Engineer: What makes this site a hard chemical problem? The target is a type II toxin-antitoxin system HicB family antitoxin, possibly one domain of it, and the binder is a nanobody.
Target: MKLTVDIHKGEKFFIARVPELGVTTQGKTRQEAKKNLKEAVQLHLESMVEYMIEKGNVKFSNNRVISLSK
Starting nanobody: QVQLQESGGGLVQAGGSLRLSCAVSGSISDIIPMDWYRQAPGKQRELVASLFGTGRTKYADSVKGRFTITRDNAKNTVYLQMNSLKPEDTAVYYCHALVEEIEDSETLFFYWGQGTQVTVSS

A model of the two together, with the target as the first chain:
């Protein structure tokens, strides 16, 4: 499974996204924007893991970890 | 090419301990989280422990206090110390990681290891 890293320059800042997770960050340089993006991805995954642990067992779909609603 | 290889599984009596290792090889620039999962026969694969790049860890309730995930950054290896093992811990244990590769800065890939069997007898 893969996550897409999309980085482009906006008007004043570089914009970095992982669309599969709905994560967007920015930075004054491409490297800063990417560093901020990787940190945001880590926090997003940590929140998903906390949710999965709180809700019990999880099911894989398309090599992704997804939470079970029950 | 990136590969995850688990080792350290085996047969152990209840109350015993094992230490699993997961070595990551290949042209990698970063490993964002590393996790351990397990799958018992006839059951869904479940999360056991996660280690994030921040150093934070998370554990399934069923293993909390008994299992410890750690990382050796110099070796690109993550460990799962399993203490006070129970028959219900019997499963194939899988390493899982999100990896940034040196040659592909526009993609992050999830990788699975092949698994290592842990069997806990009563």
């Amino acid at each position: 499974m893969k996550l897409t890293v999309d980085i482009h320059k906006g008007e004043k800042f570089f914009i970095a996204r992982v669309p599969e997770l709905g994560v967007t960050t920015q930075g004054k340089t491409r490297q800063e924007a990417k560093k901020n993006l990787k940190e945001a991805v880590q926090l997003h995954l940590e929140s998903m893991v906390e949710y999965m642990i709180e809700k019990g067992n999880v099911k894989f779909s398309n090599n992704r970890v997804i939470s079970l609603s029950k | 090419q990136v590969q995850l290889q688990e080792s350290g599984g085996g047969l152990v009596q209840a109350g015993g301990s094992l230490r699993l290792s997961c070595a990551v090889s290949g042209s990698i620039s970063d490993i964002i989280p590393m996790d351990w999962y397990r799958q018992a026969p006839g059951k869904q694969r479940e999360l056991v422990a996660s280690l994030f790049g921040t150093g934070r860890t998370k554990y399934a309730d069923s293993v909390k206090g008994r299992f410890t995930i750690t990382r050796d950054n110099a070796k690109n290896t993550v460990y799962l110390q399993m203490n006070s093992l129970k028959p219900e811990d019997t499963a194939v244990y899988y390493c899982h990681a999100l990896v940034e590769e040196i040659e592909d800065s526009e993609t992050l890939f999830f990788y699975w290891g092949q698994g290592t069997q842990v069997t806990v007898s009563s």

Analyst: It mixes charge with grease. The target's helices present lysines and glutamates around leucines and valines, and beside them lies a strand whose backbone can still hydrogen-bond. A binder has to match the charges, cover the oily patches, and avoid placing either kind of group against the wrong neighbour. Structures and outcomes here are all model predictions, untested by experiment.

Engineer: How does the starting nanobody divide that work?

Analyst: In the model, its CDR2 loop lies over target residues Q42, L45, E46, V49 and E50. CDR1 reaches K38, Q42 and L45. CDR3 runs along the target's first strand, where E106, L108 and F110 pair backbone to backbone with V5, L3 and M1, while E100 forms salt bridges with K34 and K38.

Engineer: Trial 1 is T54R, in CDR2. What does T54 do beforehand?

Analyst: Its backbone hydrogen-bonds to the target's Q42, and its short side chain reaches no charged partner. The mutation is predicted to boost binding, so T54R joins the reference. R54 now forms a salt bridge with the target's E39, and the whole pose shifts. A likely reason is charge: arginine is positive and this helix face carries several acids.

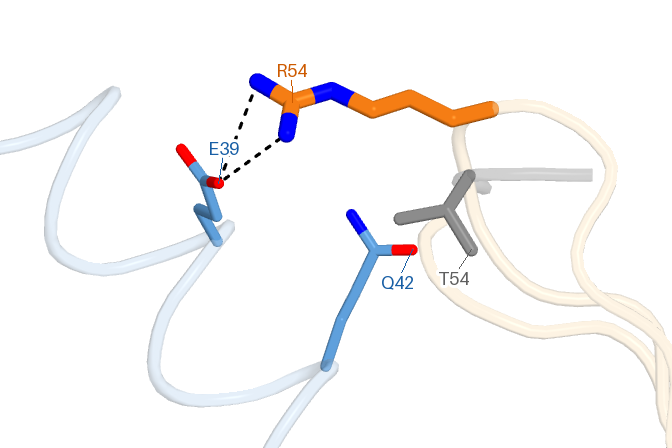
T54R with the old side chain in gray, the new one in orange, and target residues E39 and Q42 in blue. Here and below, any dashes link polar atoms that lie close in one sampled model; the description keeps to bonds found in a majority of the models.

Engineer: Trial 2 combines S50T and Y59W in CDR2 with H96Y in CDR3. Before the change, S50 only grazes the target's V49, Y59 only grazes I53, and H96 has no steady contact. Does more bulk help?

Analyst: Together the three are predicted to diminish binding, and the reference stays as it was. The model gives no reliable placement for the variant, so there are no new contacts to read. The loss cannot be assigned to any one of the three.

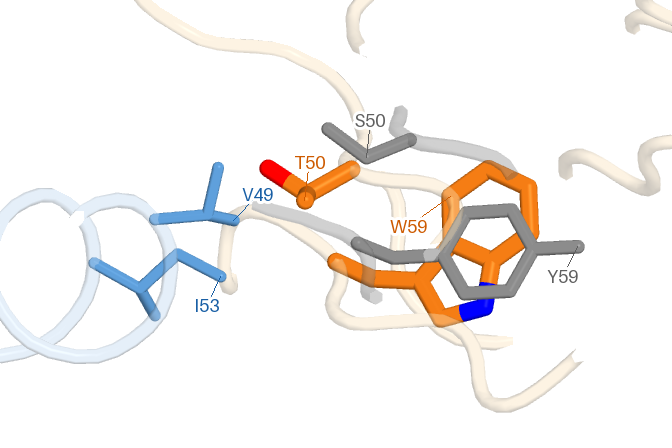
S50T and Y59W laid onto the earlier design's pose, near target residues V49 and I53.

Engineer: Trial 3 is E106V with T107E, both in CDR3. E106 pairs through its backbone with the target's V5, and T107 rests against K2. What happens?

Analyst: Binding is predicted to diminish, and the reference is unchanged. Again the model cannot place the variant dependably. A glutamate near K2 looks sensible on charge alone, so the contacts leave this result unexplained.

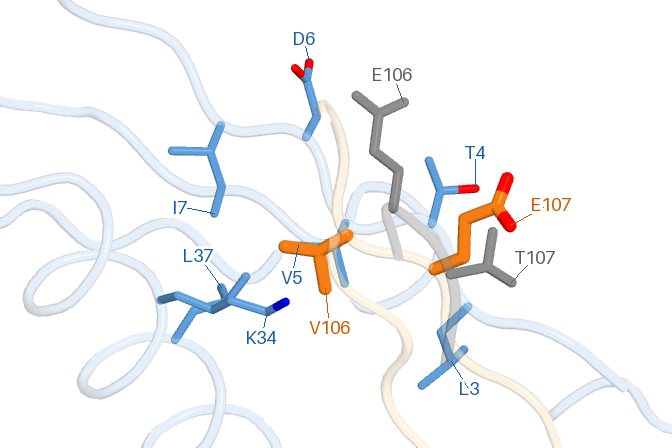
E106V and T107E laid onto the earlier design's pose, with target residues L3, T4, V5, D6, I7, K34 and L37.

Engineer: Trial 4 stays in that loop with T107A and F109T. Both old side chains lie against the target's K2. What does trimming them do?

Analyst: This pair is predicted to boost binding by a large margin, and both mutations enter the reference. A107 still rests against K2, T109 only brushes M1 and K2, and the binder's D104 gains a salt bridge with K2. Perhaps smaller side chains suit the space around this charged lysine better than a bulky aromatic ring does, but the pair doesn't show which mutation matters more.

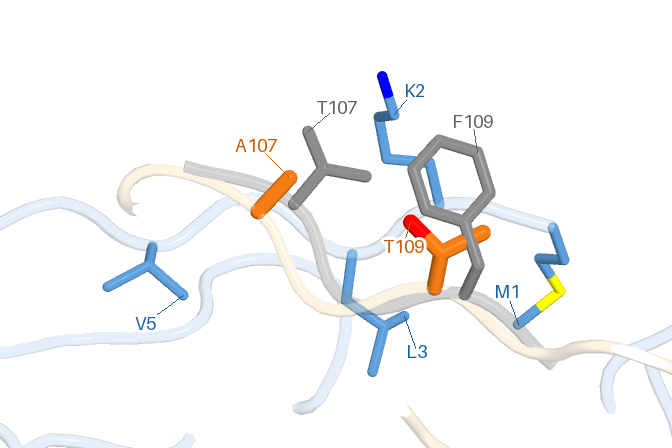
T107A and F109T beside target residues M1, K2, L3 and V5.

Engineer: Trial 5 is F110Y, at the end of CDR3. F110 pairs through its backbone with the target's M1 and lies against M1, L3 and L45. Can the ring carry a hydroxyl?

Analyst: Apparently so: binding is predicted to stay about level, and the reference keeps F110. Y110 holds the backbone pairing and the contact with M1 but loses those with L3 and L45. Keeping an aromatic ring may be what makes the swap tolerable.

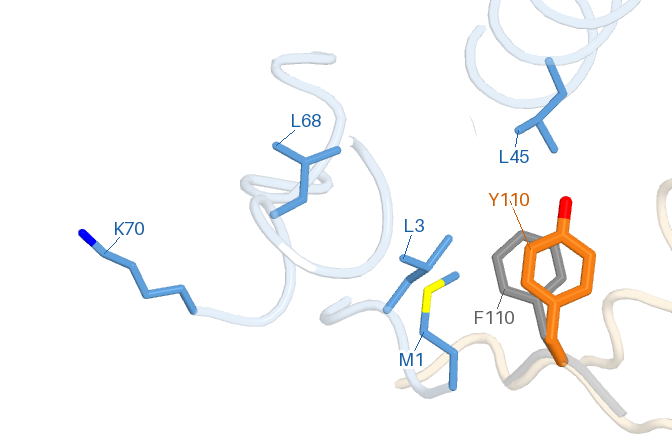
F110Y with target residues M1, L3, L45, L68 and K70.

Engineer: Trial 6 pairs I32L in CDR1 with K58F in CDR2. I32 covers the target's K38 and Q42. K58 lies along E46 and V49 and forms a salt bridge with E50. Is that charge worth giving up?

Analyst: In this pair, yes. The change is predicted to boost binding, and both mutations are carried forward. L32 keeps the contacts of I32, while F58 covers E46, V49, E50 and I53. Nearby, R56 picks up a salt bridge with E50, and R54 gains one with E46 along with contact to L43. The plausible gain is a greasy ring over V49 and I53 while an arginine answers E50, though I32L is not separated from K58F.

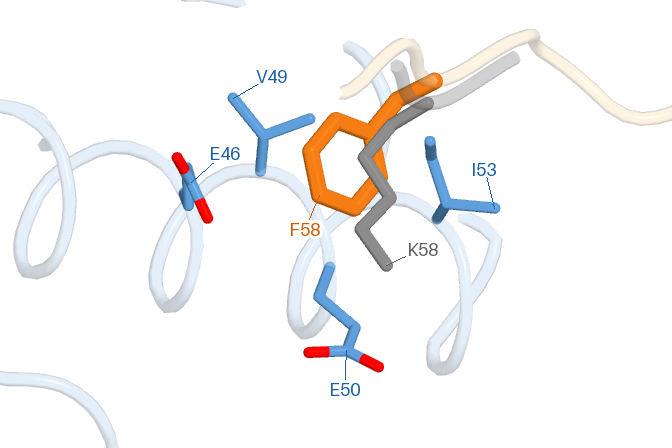
K58F over target residues E46, V49, E50 and I53.

Engineer: Trial 7 is I102E with E106N in CDR3. I102 has no steady target contact, and E106 still pairs through its backbone with V5. Does the side chain at 106 matter?

Analyst: Little, as far as this pair shows: predicted binding hardly moves, and the reference stands. N106 keeps the pairing with V5, as a bond made by the backbone can survive a side-chain swap. E102 still finds no steady partner. Elsewhere, P33 gains contact with the target's Q42, Q44 leaves K59, and R54 loses L43 and its salt bridge with E46.

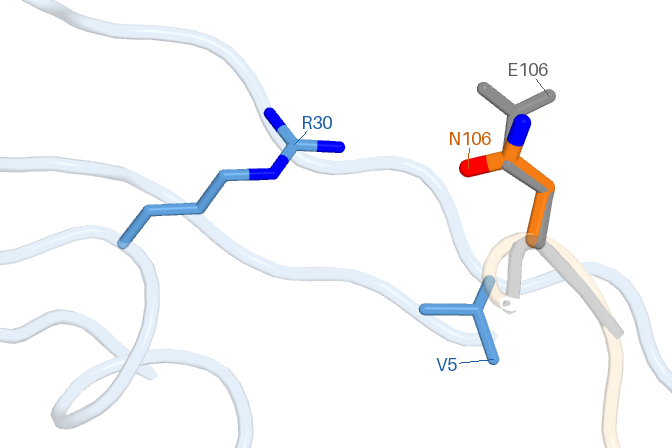
E106N beside target residues V5 and R30.

Engineer: Trial 8 joins F52D in CDR2 to L108V in CDR3. F52 covers the target's Q42, L45, E46 and V49. L108 pairs through its backbone with L3 and rests against V5. How does an acid fare at 52?

Analyst: The pair is predicted to diminish binding severely, so the reference is kept. The model yields no trustworthy contacts for the variant. Aspartate is a poor replacement for a greasy ring beside L45 and V49, and it brings a negative charge near E46, but L108V may share the blame.

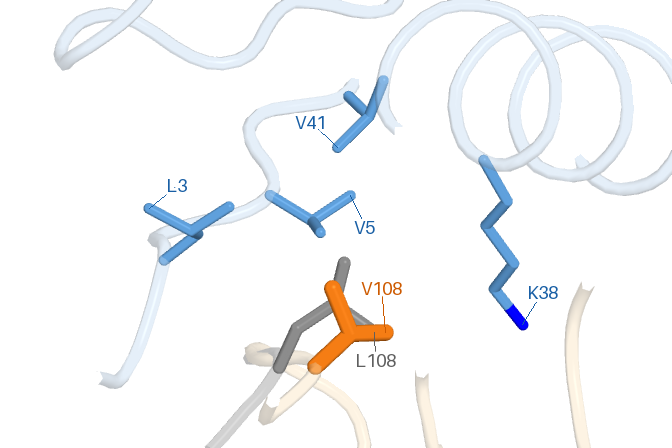
L108V with target residues L3, V5, K38 and V41.

Engineer: Trial 9 keeps L108V but uses F52I, so position 52 stays hydrophobic. The old contacts are the same as in the previous trial. Does that change the answer?

Analyst: No, a severe drop in binding is predicted here too, and the reference does not move. There is again no dependable placement. An added charge at 52 therefore can't be the whole story. Isoleucine lacks the aromatic ring of F52, but L108V is present both times, so the two positions remain tangled.

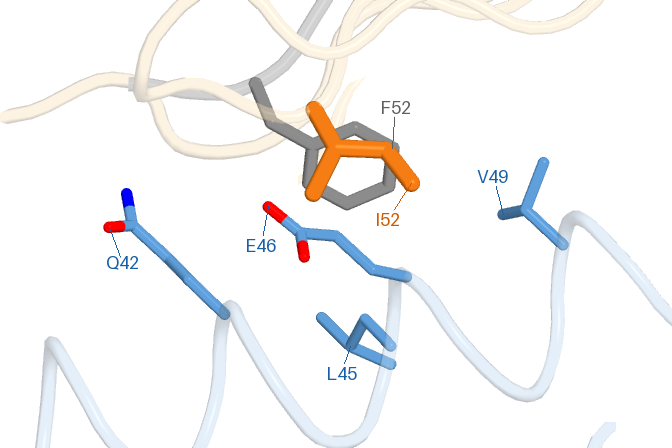
F52I with target residues Q42, L45, E46 and V49.

Engineer: Trial 10 is R56K in CDR2 with T109F in CDR3. R56 lies along E46 and forms salt bridges with E46 and E50, and T109 just brushes M1 and K2. Is lysine an equal substitute?

Analyst: The combination is predicted to diminish binding, and the reference keeps R56 and T109. K56 retains only the salt bridge with E50. F109 settles against K2, and D104 loses its salt bridge there. Lysine is positive too but answers one acid here instead of two, which may contribute, as may the returning bulk at 109.

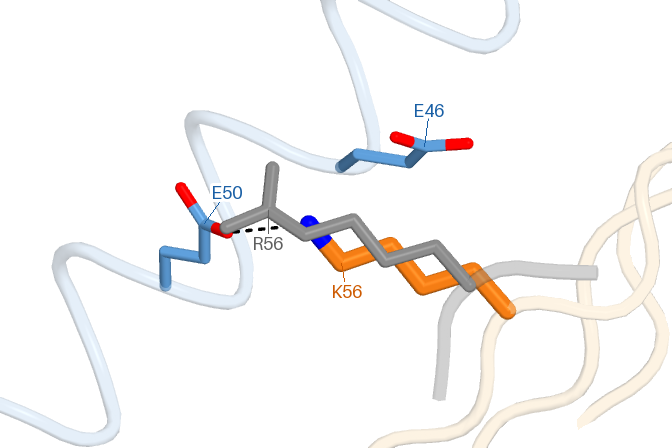
R56K beside target residues E46 and E50.

Engineer: Trial 11 makes two CDR2 mutations, R56P and F58M. R56 bridges E46 and E50, while F58 covers E46, V49, E50 and I53. What do the replacements manage?

Analyst: Less, it seems: binding is predicted to diminish, with no change to the reference. M58 touches the same four residues as F58, but P56 merely skims E46. R54 also loses its salt bridge with E46, Q44 leaves K59, and P33 gains Q42. Proline has no charge to offer the acids, a likely part of the loss, though F58M can't be cleared.

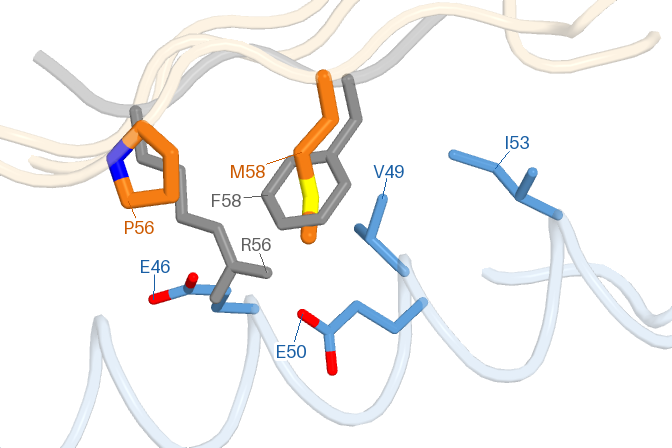
F58M and R56P with target residues E46, V49, E50 and I53.

Engineer: Trial 12 is S105P in CDR3, alone. S105 hydrogen-bonds through its backbone to the target's K34. Does proline break that?

Analyst: It doesn't, and predicted binding is essentially unchanged. The reference keeps S105 for now. P105 holds the backbone hydrogen bond to K34, which fits the flat result, and the only listed loss is Q44's contact with K59.

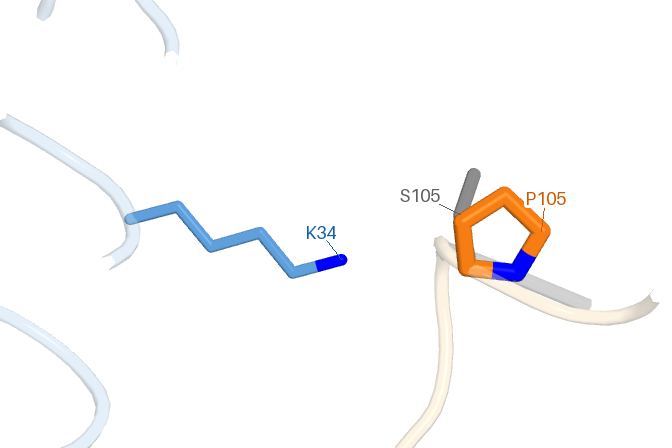
S105P beside target residue K34.

Engineer: Trial 13 pairs S50G in CDR2 with A107I in CDR3. S50 grazes V49, and A107 rests against K2. Is there room for a larger side chain at 107?

Analyst: The pair is predicted to diminish binding, so neither mutation is adopted. G50 has no steady contact, while I107 still lies against K2. P33 gains Q42, but F52 loses Q42, R54 loses L43 and Q44 loses K59. A larger greasy side chain beside a charged lysine is a plausible drawback, though S50G came with it.

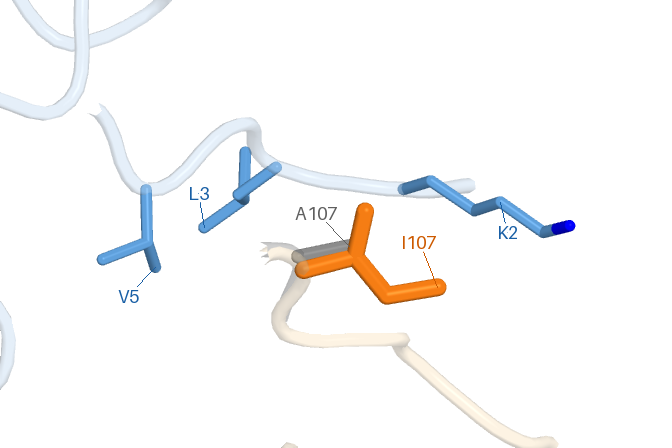
A107I with target residues K2, L3 and V5.

Engineer: Trial 14 returns to position 110 with F110V. F110 pairs with M1 through its backbone and covers M1, L3 and L45. Will a small hydrophobic do?

Analyst: Not by this prediction, which has the mutation diminish binding; F110 stays in the reference. V110 keeps the backbone pairing and touches M1 and V65, but loses L3 and L45. Tyrosine loses those two contacts as well without a predicted cost, so the missing aromatic ring is the likelier reason.

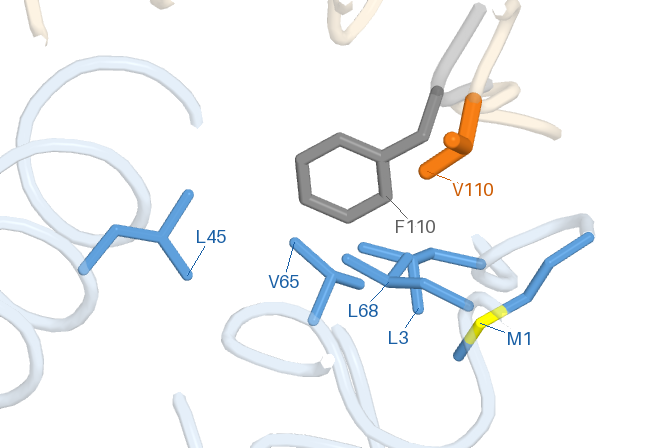
F110V with target residues M1, L3, L45, V65 and L68.

Engineer: Trial 15 is D104Q in CDR3. D104 holds the salt bridge with K2. How much is that bridge worth?

Analyst: Not much on its own, since binding is predicted to hold about steady. The reference retains D104. Q104 is uncharged and only skims K2, so losing this salt bridge appears affordable, perhaps because other residues still cover the lysine.

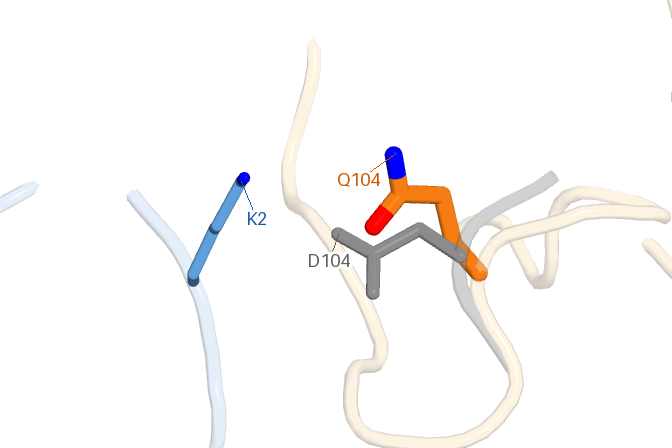
D104Q beside target residue K2.

Engineer: Trial 16 is F52K in CDR2 with A107H in CDR3. F52 spans Q42, L45, E46 and V49, and A107 touches K2. Could a lysine at 52 use the nearby E46?

Analyst: It reaches E46, yet the pair is predicted to diminish binding greatly, and the reference is unchanged. K52 touches only E46, giving up Q42, L45 and V49. H107 stays against K2. R54 loses L43 and its salt bridge with E46, Q44 loses K59, and P33 gains Q42. Trading a broad greasy contact for a charged one probably hurts, with A107H as a possible accomplice.

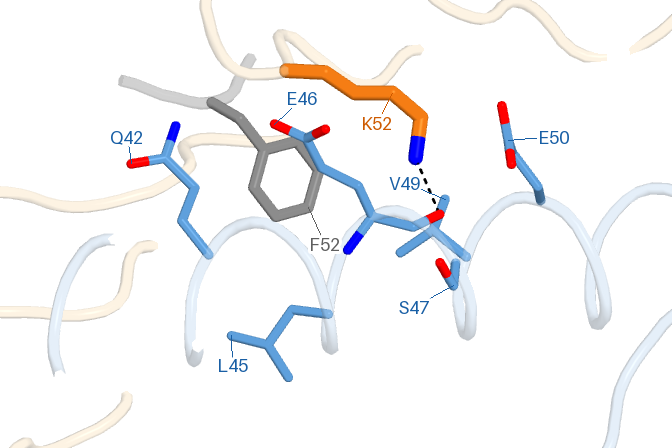
F52K with target residues Q42, L45, E46, S47, V49 and E50.

Engineer: Trial 17 combines S29L and P33L in CDR1 with S105P in CDR3. S29 has no steady contact, P33 rests against L45, and S105 hydrogen-bonds through its backbone to K34. What does the set do?

Analyst: It is predicted to boost binding, and all three mutations become part of the reference. L29 still lacks a steady contact, L33 only grazes L45, and P105 keeps the bond to K34. D30 gains contact with K38, and R54 gains contact with Q42 plus a backbone hydrogen bond to it, while F110 leaves L45. S105P alone is neutral, so the gain probably needs S29L, P33L or the combination; the contacts don't say which.

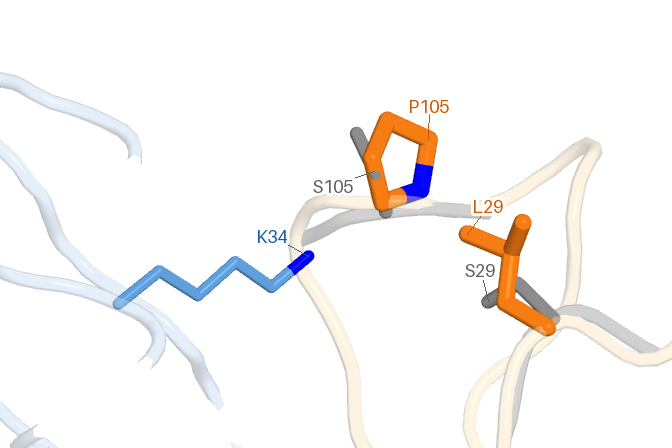
S105P and S29L, with target residue K34.

Engineer: Trial 18 is D35E in CDR1, G53A in CDR2 and P105S in CDR3, the last restoring serine. D35 has no steady contact, while G53 and P105 make backbone hydrogen bonds to Q42 and K34. Does anything shift?

Analyst: Contacts do, but predicted binding stays roughly where it was, and the reference keeps all three old residues. A53 and S105 preserve the backbone bonds, and E35 forms a salt bridge with the target's R64. In the framework, R45 and L47 gain backbone pairings with F60 and V58, and the binder's E46 touches V58. Why these additions bring no predicted gain is not evident.

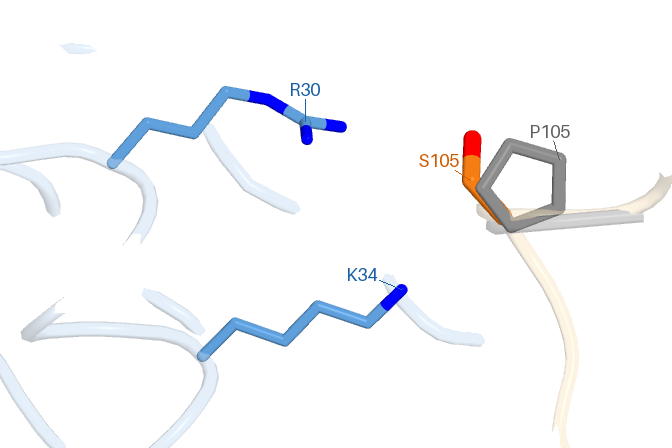
P105S with target residues R30 and K34.

Engineer: Trial 19 is S50E in CDR2, alone. S50 grazes V49. Would an acid there find a partner?

Analyst: It finds R64 and forms a salt bridge, yet the mutation is predicted to diminish binding. S50 therefore stays. The binder's E46 gains K59, and L108 loses V41. A larger, charged side chain may sit poorly near greasy V49, at a cost the new salt bridge doesn't repay.

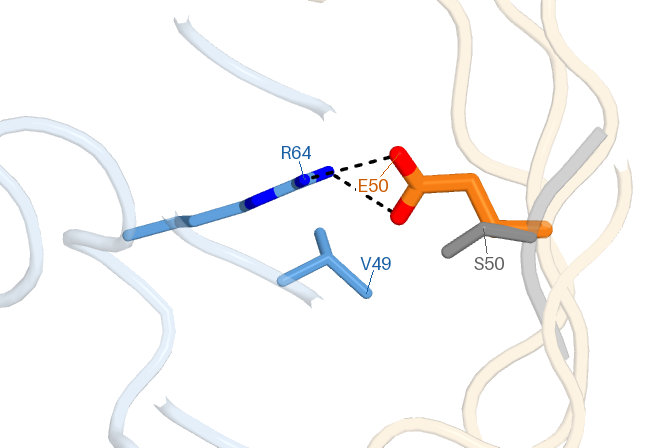
S50E with target residues V49 and R64.

Engineer: Which design is best overall, then?

Analyst: The reference set in trial 17. It carries S29L, I32L, P33L, T54R, K58F, S105P, T107A and F109T, and its predicted binding is far better than that of the starting nanobody.
Final nanobody: QVQLQESGGGLVQAGGSLRLSCAVSGSILDILLMDWYRQAPGKQRELVASLFGRGRTFYADSVKGRFTITRDNAKNTVYLQMNSLKPEDTAVYYCHALVEEIEDPEALTFYWGQGTQVTVSS

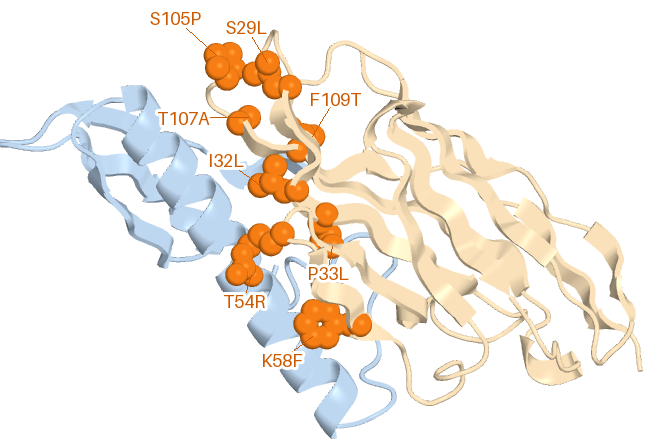
The whole final complex, with the target in pale blue, the binder in pale orange, and side chains that differ from the start as orange spheres.

Engineer: What does this target want from a binder?

Analyst: The predictions favor an aromatic, greasy centre in CDR2, ringed by positive charge. F52 covers L45 and V49, and every replacement tried there comes with a large predicted loss, though always alongside a second mutation. F58 extends that cover to I53. R54 and R56 answer the acids E46 and E50; lysine or proline at 56 fares worse, again in pairs. Position 50 favors its small serine, and glutamate there is unfavorable even alone.

Engineer: And the other two loops?

Analyst: In CDR1, leucine at 32 covers K38 and Q42, while D30 supplies a negative charge for K38. In CDR3, E100 does the same for K34 and K38, and the backbones of 106, 108 and 110 pair with the target's first strand. Position 110 favors an aromatic ring: phenylalanine or tyrosine serves, valine does not. L108 is best kept, though its own weight is never isolated. Near K2, the predictions favor small side chains at 107 and 109, with the caveat that those mutations were always combined with others. Serine and proline look interchangeable at 105, as do aspartate and glutamine at 104. The main things to avoid are breaking up the greasy cover over L45 and V49, crowding K2, and assuming that any new salt bridge will pay for itself.